# Side-chain preferences of a minibinder against a 2-oxoglutarate oxidoreductase delta subunit

The binder covers a surface formed mainly by strands near the two ends of the target chain, bordered by charged residues and a short helix. The target is the putative delta subunit of a bacterial 2-oxoglutarate oxidoreductase, and the binder is a 76-residue miniprotein. All structures and binding effects are model predictions, so experiments could show otherwise.

Target sequence: MALRGAIVVDNEKCKGCGVCLANCPTNTIALAKEVNSKGYNFAFMASPESCTGCTNCATVCPDSCITVYRVKI

Starting binder: GGEFEIKDGPDKMKNQKLAIQFVEATAWLVKDLPVSDEVKDKFKKLADEAKNLSVDEIKKRAKDLVDEAEKEADKN

Predicted structure:
Amino acid sequence: MALRGAIVVDNEKCKGCGVCLANCPTNTIALAKEVNSKGYNFAFMASPESCTGCTNCATVCPDSCITVYRVKI
Amino acid sequence: GGEFEIKDGPDKMKNQKLAIQFVEATAWLVKDLPVSDEVKDKFKKLADEAKNLSVDEIKKRAKDLVDEAEKEADKN
């Protein structure tokens, strides 16, 4: 079963801990060189074509700043 | 669980930044859906324009496009 996913990150809640990218099996996520208003390098989809919608990033985020959307094809 | 279909996304967009990310994410997502290239291009164009639009306008256009994509995908 093939899954295609995407994530939305609430940049202002993100504290740049890096847990999401460490748990992303497809290496979709990186930390931005830009910072949010609190000075944190927030997470974003650096390689969106690789996302399968596994939800690991949303599950592990300690600040609950990630939402996962997916389709099944 | 913590997963959503793209049709649920526009109602969850609380601000312009989240709405922009949603549209950018869905522009990638629809590439794998069984929908026309015209529909896929509409998502890309909305993503390119989104920073110049209010959150309400982004949500309205995104909802229309998601509805259109769902109808095309259901026919395939």

Helix 2 of the binder supplies most of the initial contacts, while binder Phe4 reaches target Tyr69 from the N-terminal loop. Each round modifies the current lead, the best design so far, and is judged against it. All substitutions are in the binder, and target residues are always identified as such.

## The end of helix 2

Round 1 combines Leu29→Tyr, Asp32→Phe and Leu33→His, and is predicted to be strongly deleterious. In the starting design, Leu29 rests against target Arg4, Gly5, Ala6 and Val71, Asp32 forms a salt bridge with target Arg4, and Leu33 meets target Val71. The variant cannot be placed reliably on the target. Added bulk and lost charge are both plausible causes.

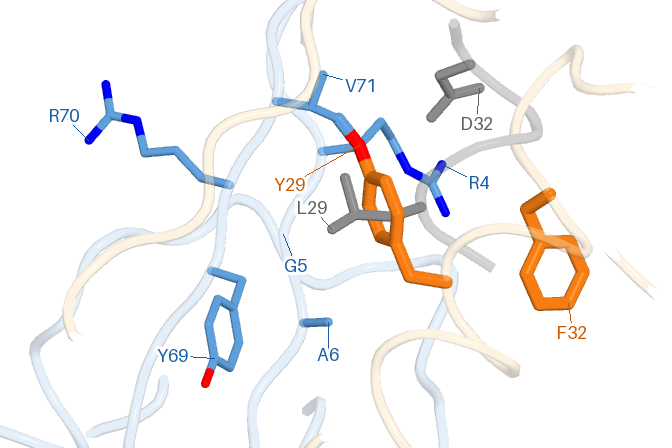
Leu29→Tyr and Asp32→Phe near target Arg4 and Val71, with old side chains in gray, new ones in orange and target residues in blue. These views use one predicted model apiece and draw its polar contacts as dashes; some don't hold up in repeat predictions, and the text doesn't count them.

Round 2 makes Leu29→Trp alone, and the variant is far less likely to bind, by the model. Again no dependable binding geometry emerges. Leucine lies close to the target backbone around Gly5, where there may be too little room for a rigid indole. The starting design remains the current lead.

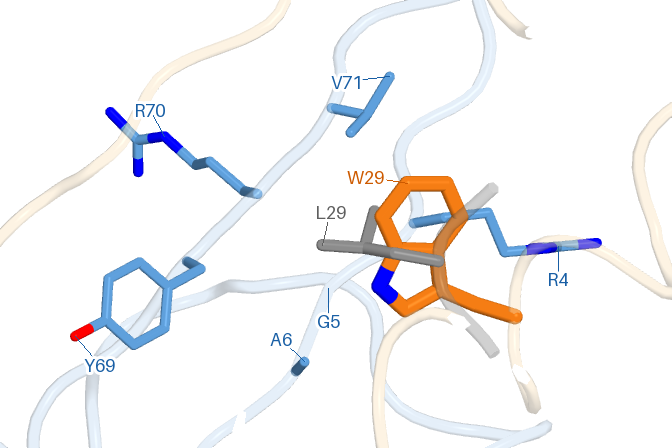
Leu29→Trp beside target Arg4, Gly5, Ala6 and Val71.

## Around the target's C-terminal strand

In round 3, Lys12→His, Thr26→Val and Val66→Leu are together predicted to be beneficial. Lys12, in helix 1, only grazes target Tyr69, whereas histidine lies against that residue and hydrogen-bonds to it. Ile6 gains a backbone hydrogen bond with target Arg70, while Leu29 loses contact with target Ala6. Positions 26 and 66 make no persistent target contact before or after. His12 offers the most direct explanation, although the other substitutions could help through the binder's fold. All three are carried forward.

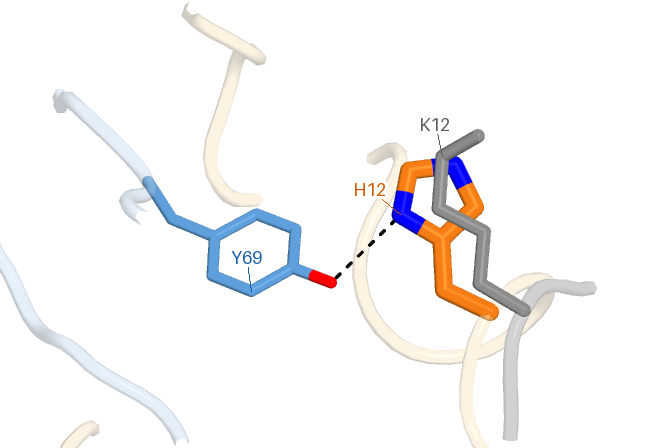
Lys12→His beside target Tyr69.

Round 4 introduces Ile6→Phe in helix 1 and is predicted to be deleterious. The ring keeps isoleucine's contacts with target Tyr69 and Val71 and adds packing against target Ala6 and Arg70. However, the backbone hydrogen bond to target Arg70 disappears, as does the contact between Met13 and target Val8. The larger side chain may gain surface at the cost of backbone alignment.

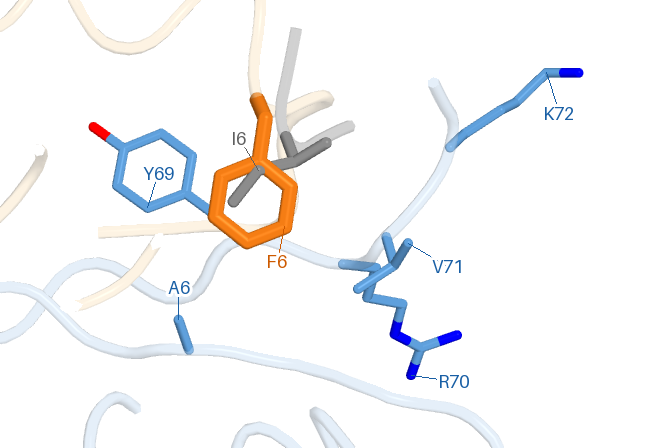
Ile6→Phe among target Ala6, Tyr69, Arg70 and Val71.

With Phe4→Glu, Glu5→Met and Leu29→Tyr, the round 5 variant is much less likely to bind, by the model. In the current lead, Phe4 covers target Thr67 and Tyr69 and pairs its backbone with target Val68 and Arg70, while Glu5 lies against target Lys72. The variant yields no trustworthy complex. Replacing a packed ring with a charge could be responsible, as could crowding at position 29.

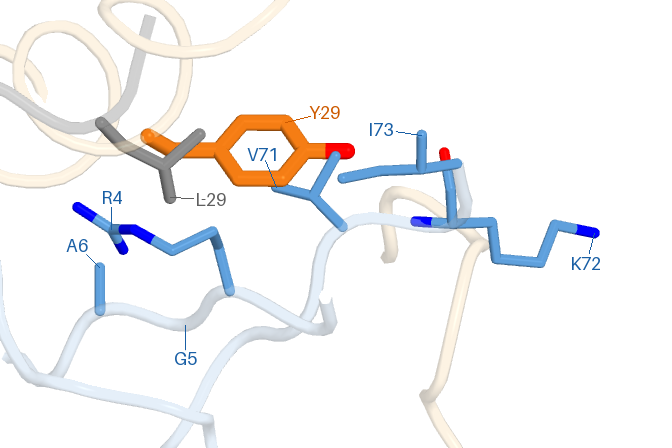
Leu29→Tyr near target Arg4, Gly5 and Val71, with the variant superimposed on the earlier design's pose.

## Helix 2 and the N-terminal segment

Round 6, Trp28→Tyr in helix 2, is predicted to be neutral. Tryptophan touches both Pro48 and Glu49 of the target's short helix, and tyrosine retains only the proline contact. The full indole therefore seems dispensable, but the substitution is not adopted.

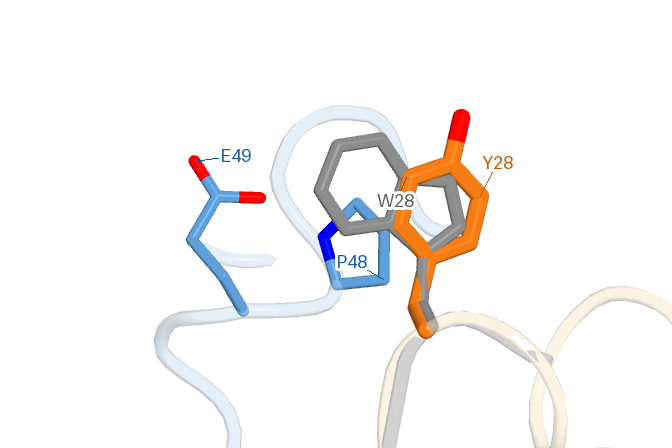
Trp28→Tyr beside target Pro48 and Glu49.

Round 7 joins Asp8→Glu, Leu18→Gln and Lys75→Ser, a set predicted to be strongly deleterious. Beforehand, Leu18 rests on target Val8 and Asp10, Asp8 merely brushes target Tyr69, and Lys75 has no stable target partner. The variant's position on the target is uncertain. A polar amide may suit the target valine poorly, but the effect of Gln18 is not isolated.

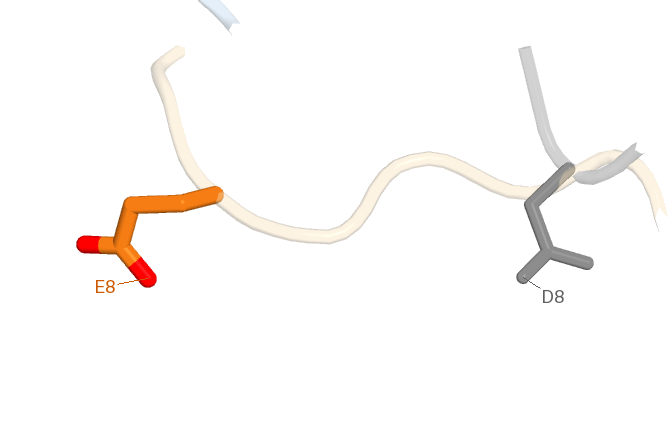
Asp8→Glu, with the variant overlaid on the earlier design's pose and no target residue near enough to draw.

Leu29→Ser, in round 8, leaves the design far less likely to bind, by the model. No reliable complex is obtained. Serine is small and polar, and presumably cannot replace leucine's packing against target Arg4, Gly5 and Val71. Taken with round 2, this suggests that the site needs a nonpolar side chain of intermediate size.

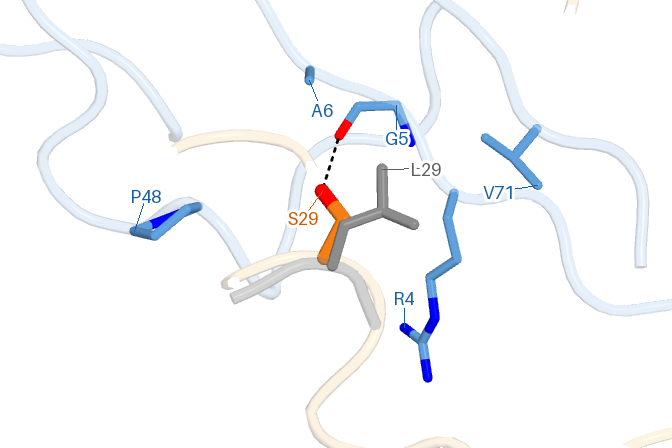
Leu29→Ser near target Arg4, Gly5 and Val71.

Round 9 pairs Glu5→Asp with Trp28→Val and is predicted to be beneficial. Despite its small size, valine touches target Pro48 and Glu49 as tryptophan does. The shorter acid at position 5 exchanges packing against target Lys72 for glancing contact with target Tyr69 and Arg70. In helix 4, binder Ala73 now meets target Ile73. The gain cannot be assigned to either substitution, and both enter the current lead.

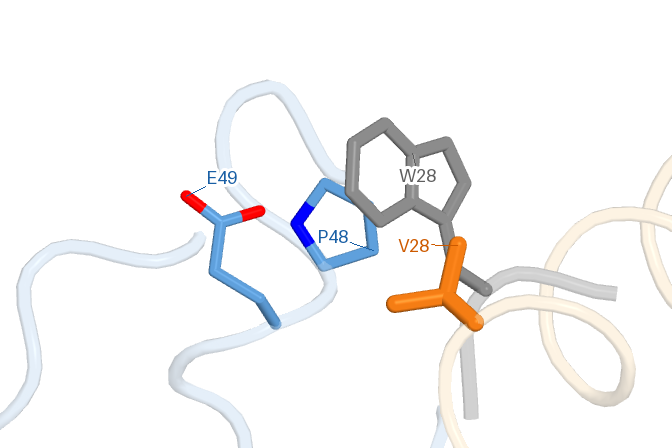
Trp28→Val beside target Pro48 and Glu49.

After Glu3→Ser in round 10, the design is more likely to bind, by the model. Glutamate in this loop contacts target Thr55 and forms a salt bridge with target Arg70, whereas serine sits against target Val68 and Arg70. The salt bridge is lost, along with a backbone hydrogen bond between Gly2 and target Val68, so the contacts do not readily explain the gain. A small residue may simply fit better beside the strand. Ser3 is retained.

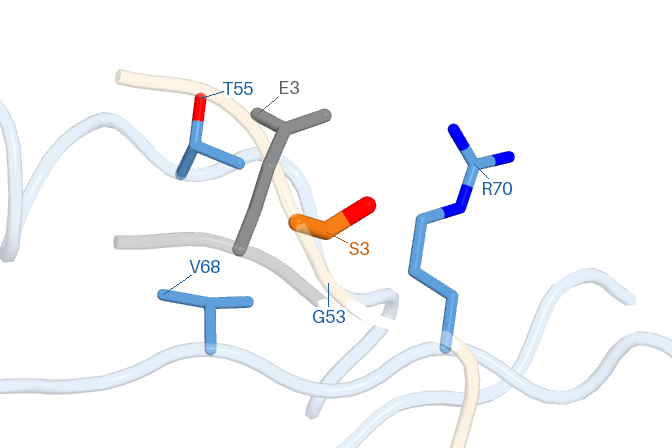
Glu3→Ser among target Thr55, Val68 and Arg70.

## Polar positions in helices 1 and 2

Gln21→Tyr and Asp32→Phe, combined in round 11, are predicted to be highly deleterious. Gln21 lies across target Val8 and Val9 and hydrogen-bonds to the backbone of the latter, but tyrosine only skims target Val9, Asn11 and Phe42. Phe32 still touches target Arg4 but cannot pair with its charge. A new salt bridge between Lys14 and target Asp10 apparently does not compensate for these losses.

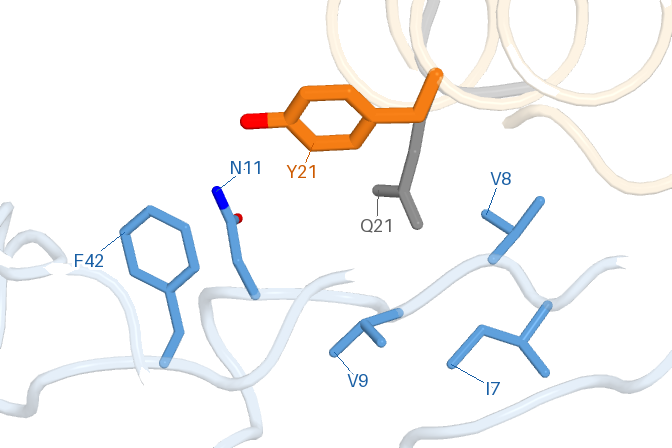
Gln21→Tyr near target Val8, Val9, Asn11 and Phe42.

Round 12 makes Asp8→Leu in helix 1, giving a design much less likely to bind, by the model. Aspartate has only marginal contact with target Tyr69 and leucine has no lasting target contact, yet the binder shifts. Phe4 loses its packing against target Thr67 and Tyr69 and its backbone bond to target Arg70. Helix 2 gains contacts with target Asn11, Ala6 and Ile73, to no net benefit. Asp8 may act indirectly, by shaping the segment that presents Phe4.

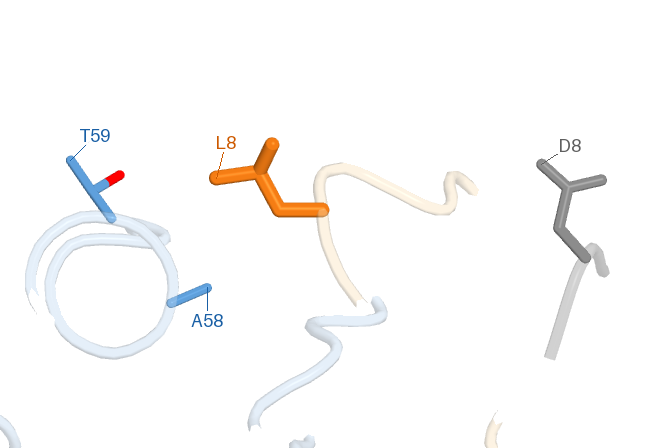
Asp8→Leu with target Ala58 and Thr59, the old binder being superimposed on the new pose.

## Packing along the target strands

In round 13, the combination of Ser3→Ile, Ile6→Met and Ala69→Glu is predicted to be strongly deleterious. Position 3 moves from target Val68 and Arg70 to target Thr55. Met6 preserves the backbone bond and the contact with target Val71 but loses target Tyr69 and Ile73, and Glu69 gives up alanine's faint contact with that isoleucine. His12 also disengages from target Tyr69, and Asp5 from target Lys72, which it touches in the current lead. These losses appear to outweigh new backbone bonds made by Gly1 and Gly2.

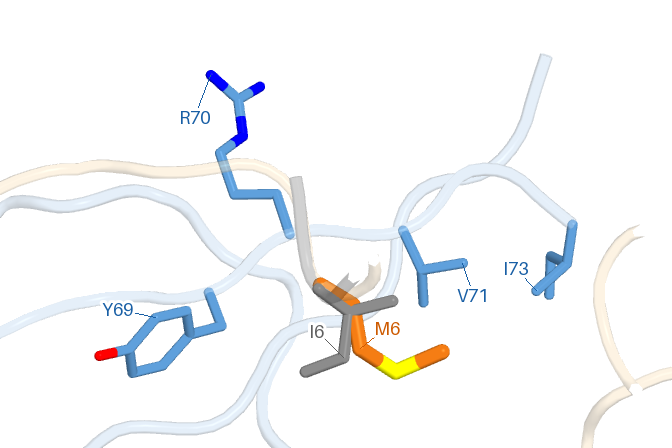
Ile6→Met beside target Tyr69, Arg70, Val71 and Ile73.

Round 14 brings Phe4→Lys and Leu33→Met, and the result is far less likely to bind, by the model. Lys4 keeps phenylalanine's partners and backbone bonds, and Met33 reaches target Ile73 as well as Val71. Elsewhere, packing is lost between His12 and target Tyr69 and between Val28 and target Glu49. Such modest changes explain the large penalty only in part, though lysine may cover the target tyrosine less well than a ring does.

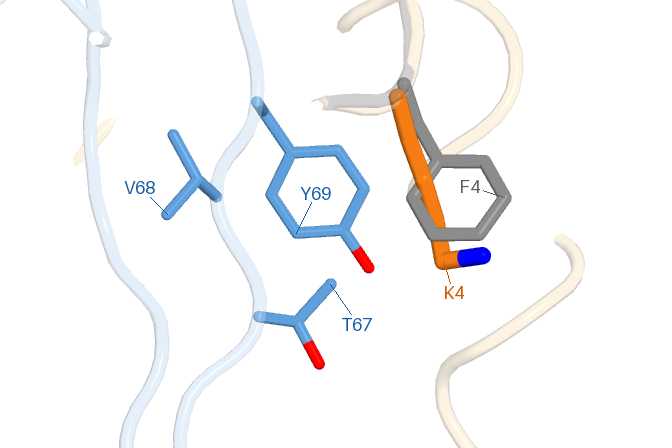
Phe4→Lys alongside target Thr67, Val68 and Tyr69.

Leu29→Met with Asp32→Asn, in round 15, is predicted to be highly deleterious. Methionine meets the same target residues as leucine. Asparagine stays against target Arg4 but forfeits the salt bridge, while Gly2 regains its backbone bond to target Val68. The missing charge is a plausible cause, although a poorer fit of the more flexible methionine cannot be excluded.

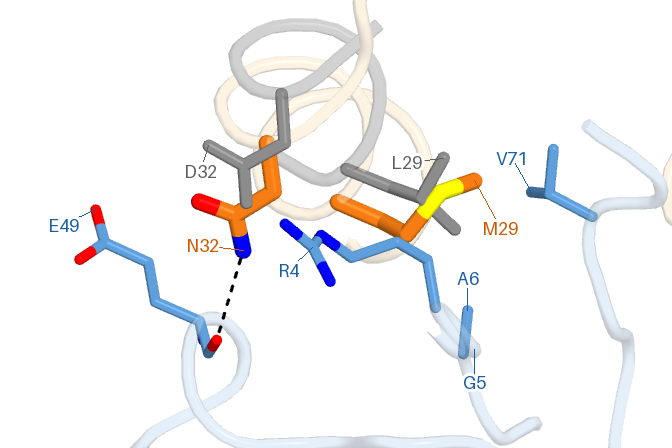
Leu29→Met and Asp32→Asn near target Arg4, Gly5 and Val71.

Round 16 combines Phe4→Ala, Leu66→Met and Ala73→Val, making the design much less likely to bind, by the model. Ala4 maintains the backbone pairing and touches target Tyr69 but no longer reaches target Thr67. In helix 4, Ala73 rests on target Ile73 and Leu66 grazes it, whereas neither replacement holds a target contact. Reduced packing at either site could account for the decline.

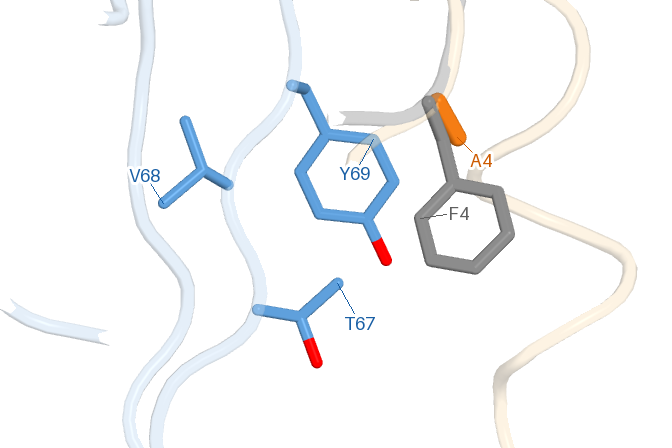
Phe4→Ala alongside target Thr67, Val68 and Tyr69.

## The whole interface

The best design is that of round 10, carrying Glu3→Ser, Glu5→Asp, Lys12→His, Thr26→Val, Trp28→Val and Val66→Leu. Its interface is predicted with confidence, and by the model it is far more likely to bind than the starting design.

Final binder: GGSFDIKDGPDHMKNQKLAIQFVEAVAVLVKDLPVSDEVKDKFKKLADEAKNLSVDEIKKRAKDLLDEAEKEADKN

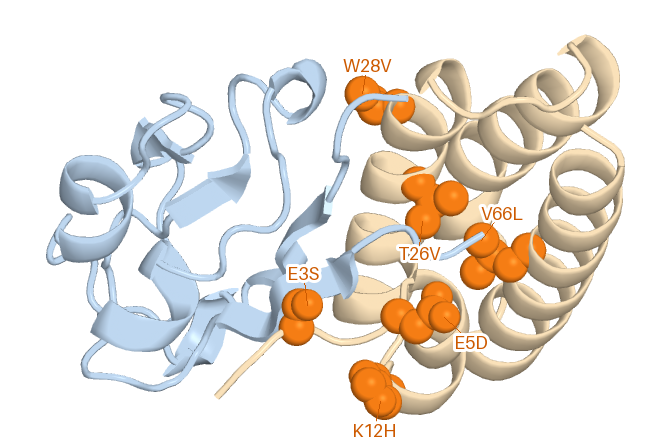
The final complex, with the target in pale blue, the binder in pale orange and side chains that differ from the start as orange spheres.

The predictions favor a binder that pairs its backbone with target Val68 and Arg70 through positions 4 and 6, and surrounds target Tyr69 with Phe4, Ile6, His12, Met13 and Phe22. Backbone pairing alone appears insufficient. The preferred segment has a small residue at position 3, an aromatic ring at 4, a branched aliphatic side chain at 6 and aspartate at 8, even though that aspartate hardly meets the target.

Along helix 2, the favored pattern is glutamine at 21 for the backbone of target Val9, leucine at 29 beside target Gly5 and Val71, and an acid at 32 facing target Arg4. Position 28 is more permissive, accepting valine or an aromatic ring. The preferences at 4, 12, 21 and 32 rest on combined substitutions and are less certain. The changes that the predictions most clearly disfavor are a bulky ring or a small polar residue at 29, phenylalanine at 6 and leucine at 8.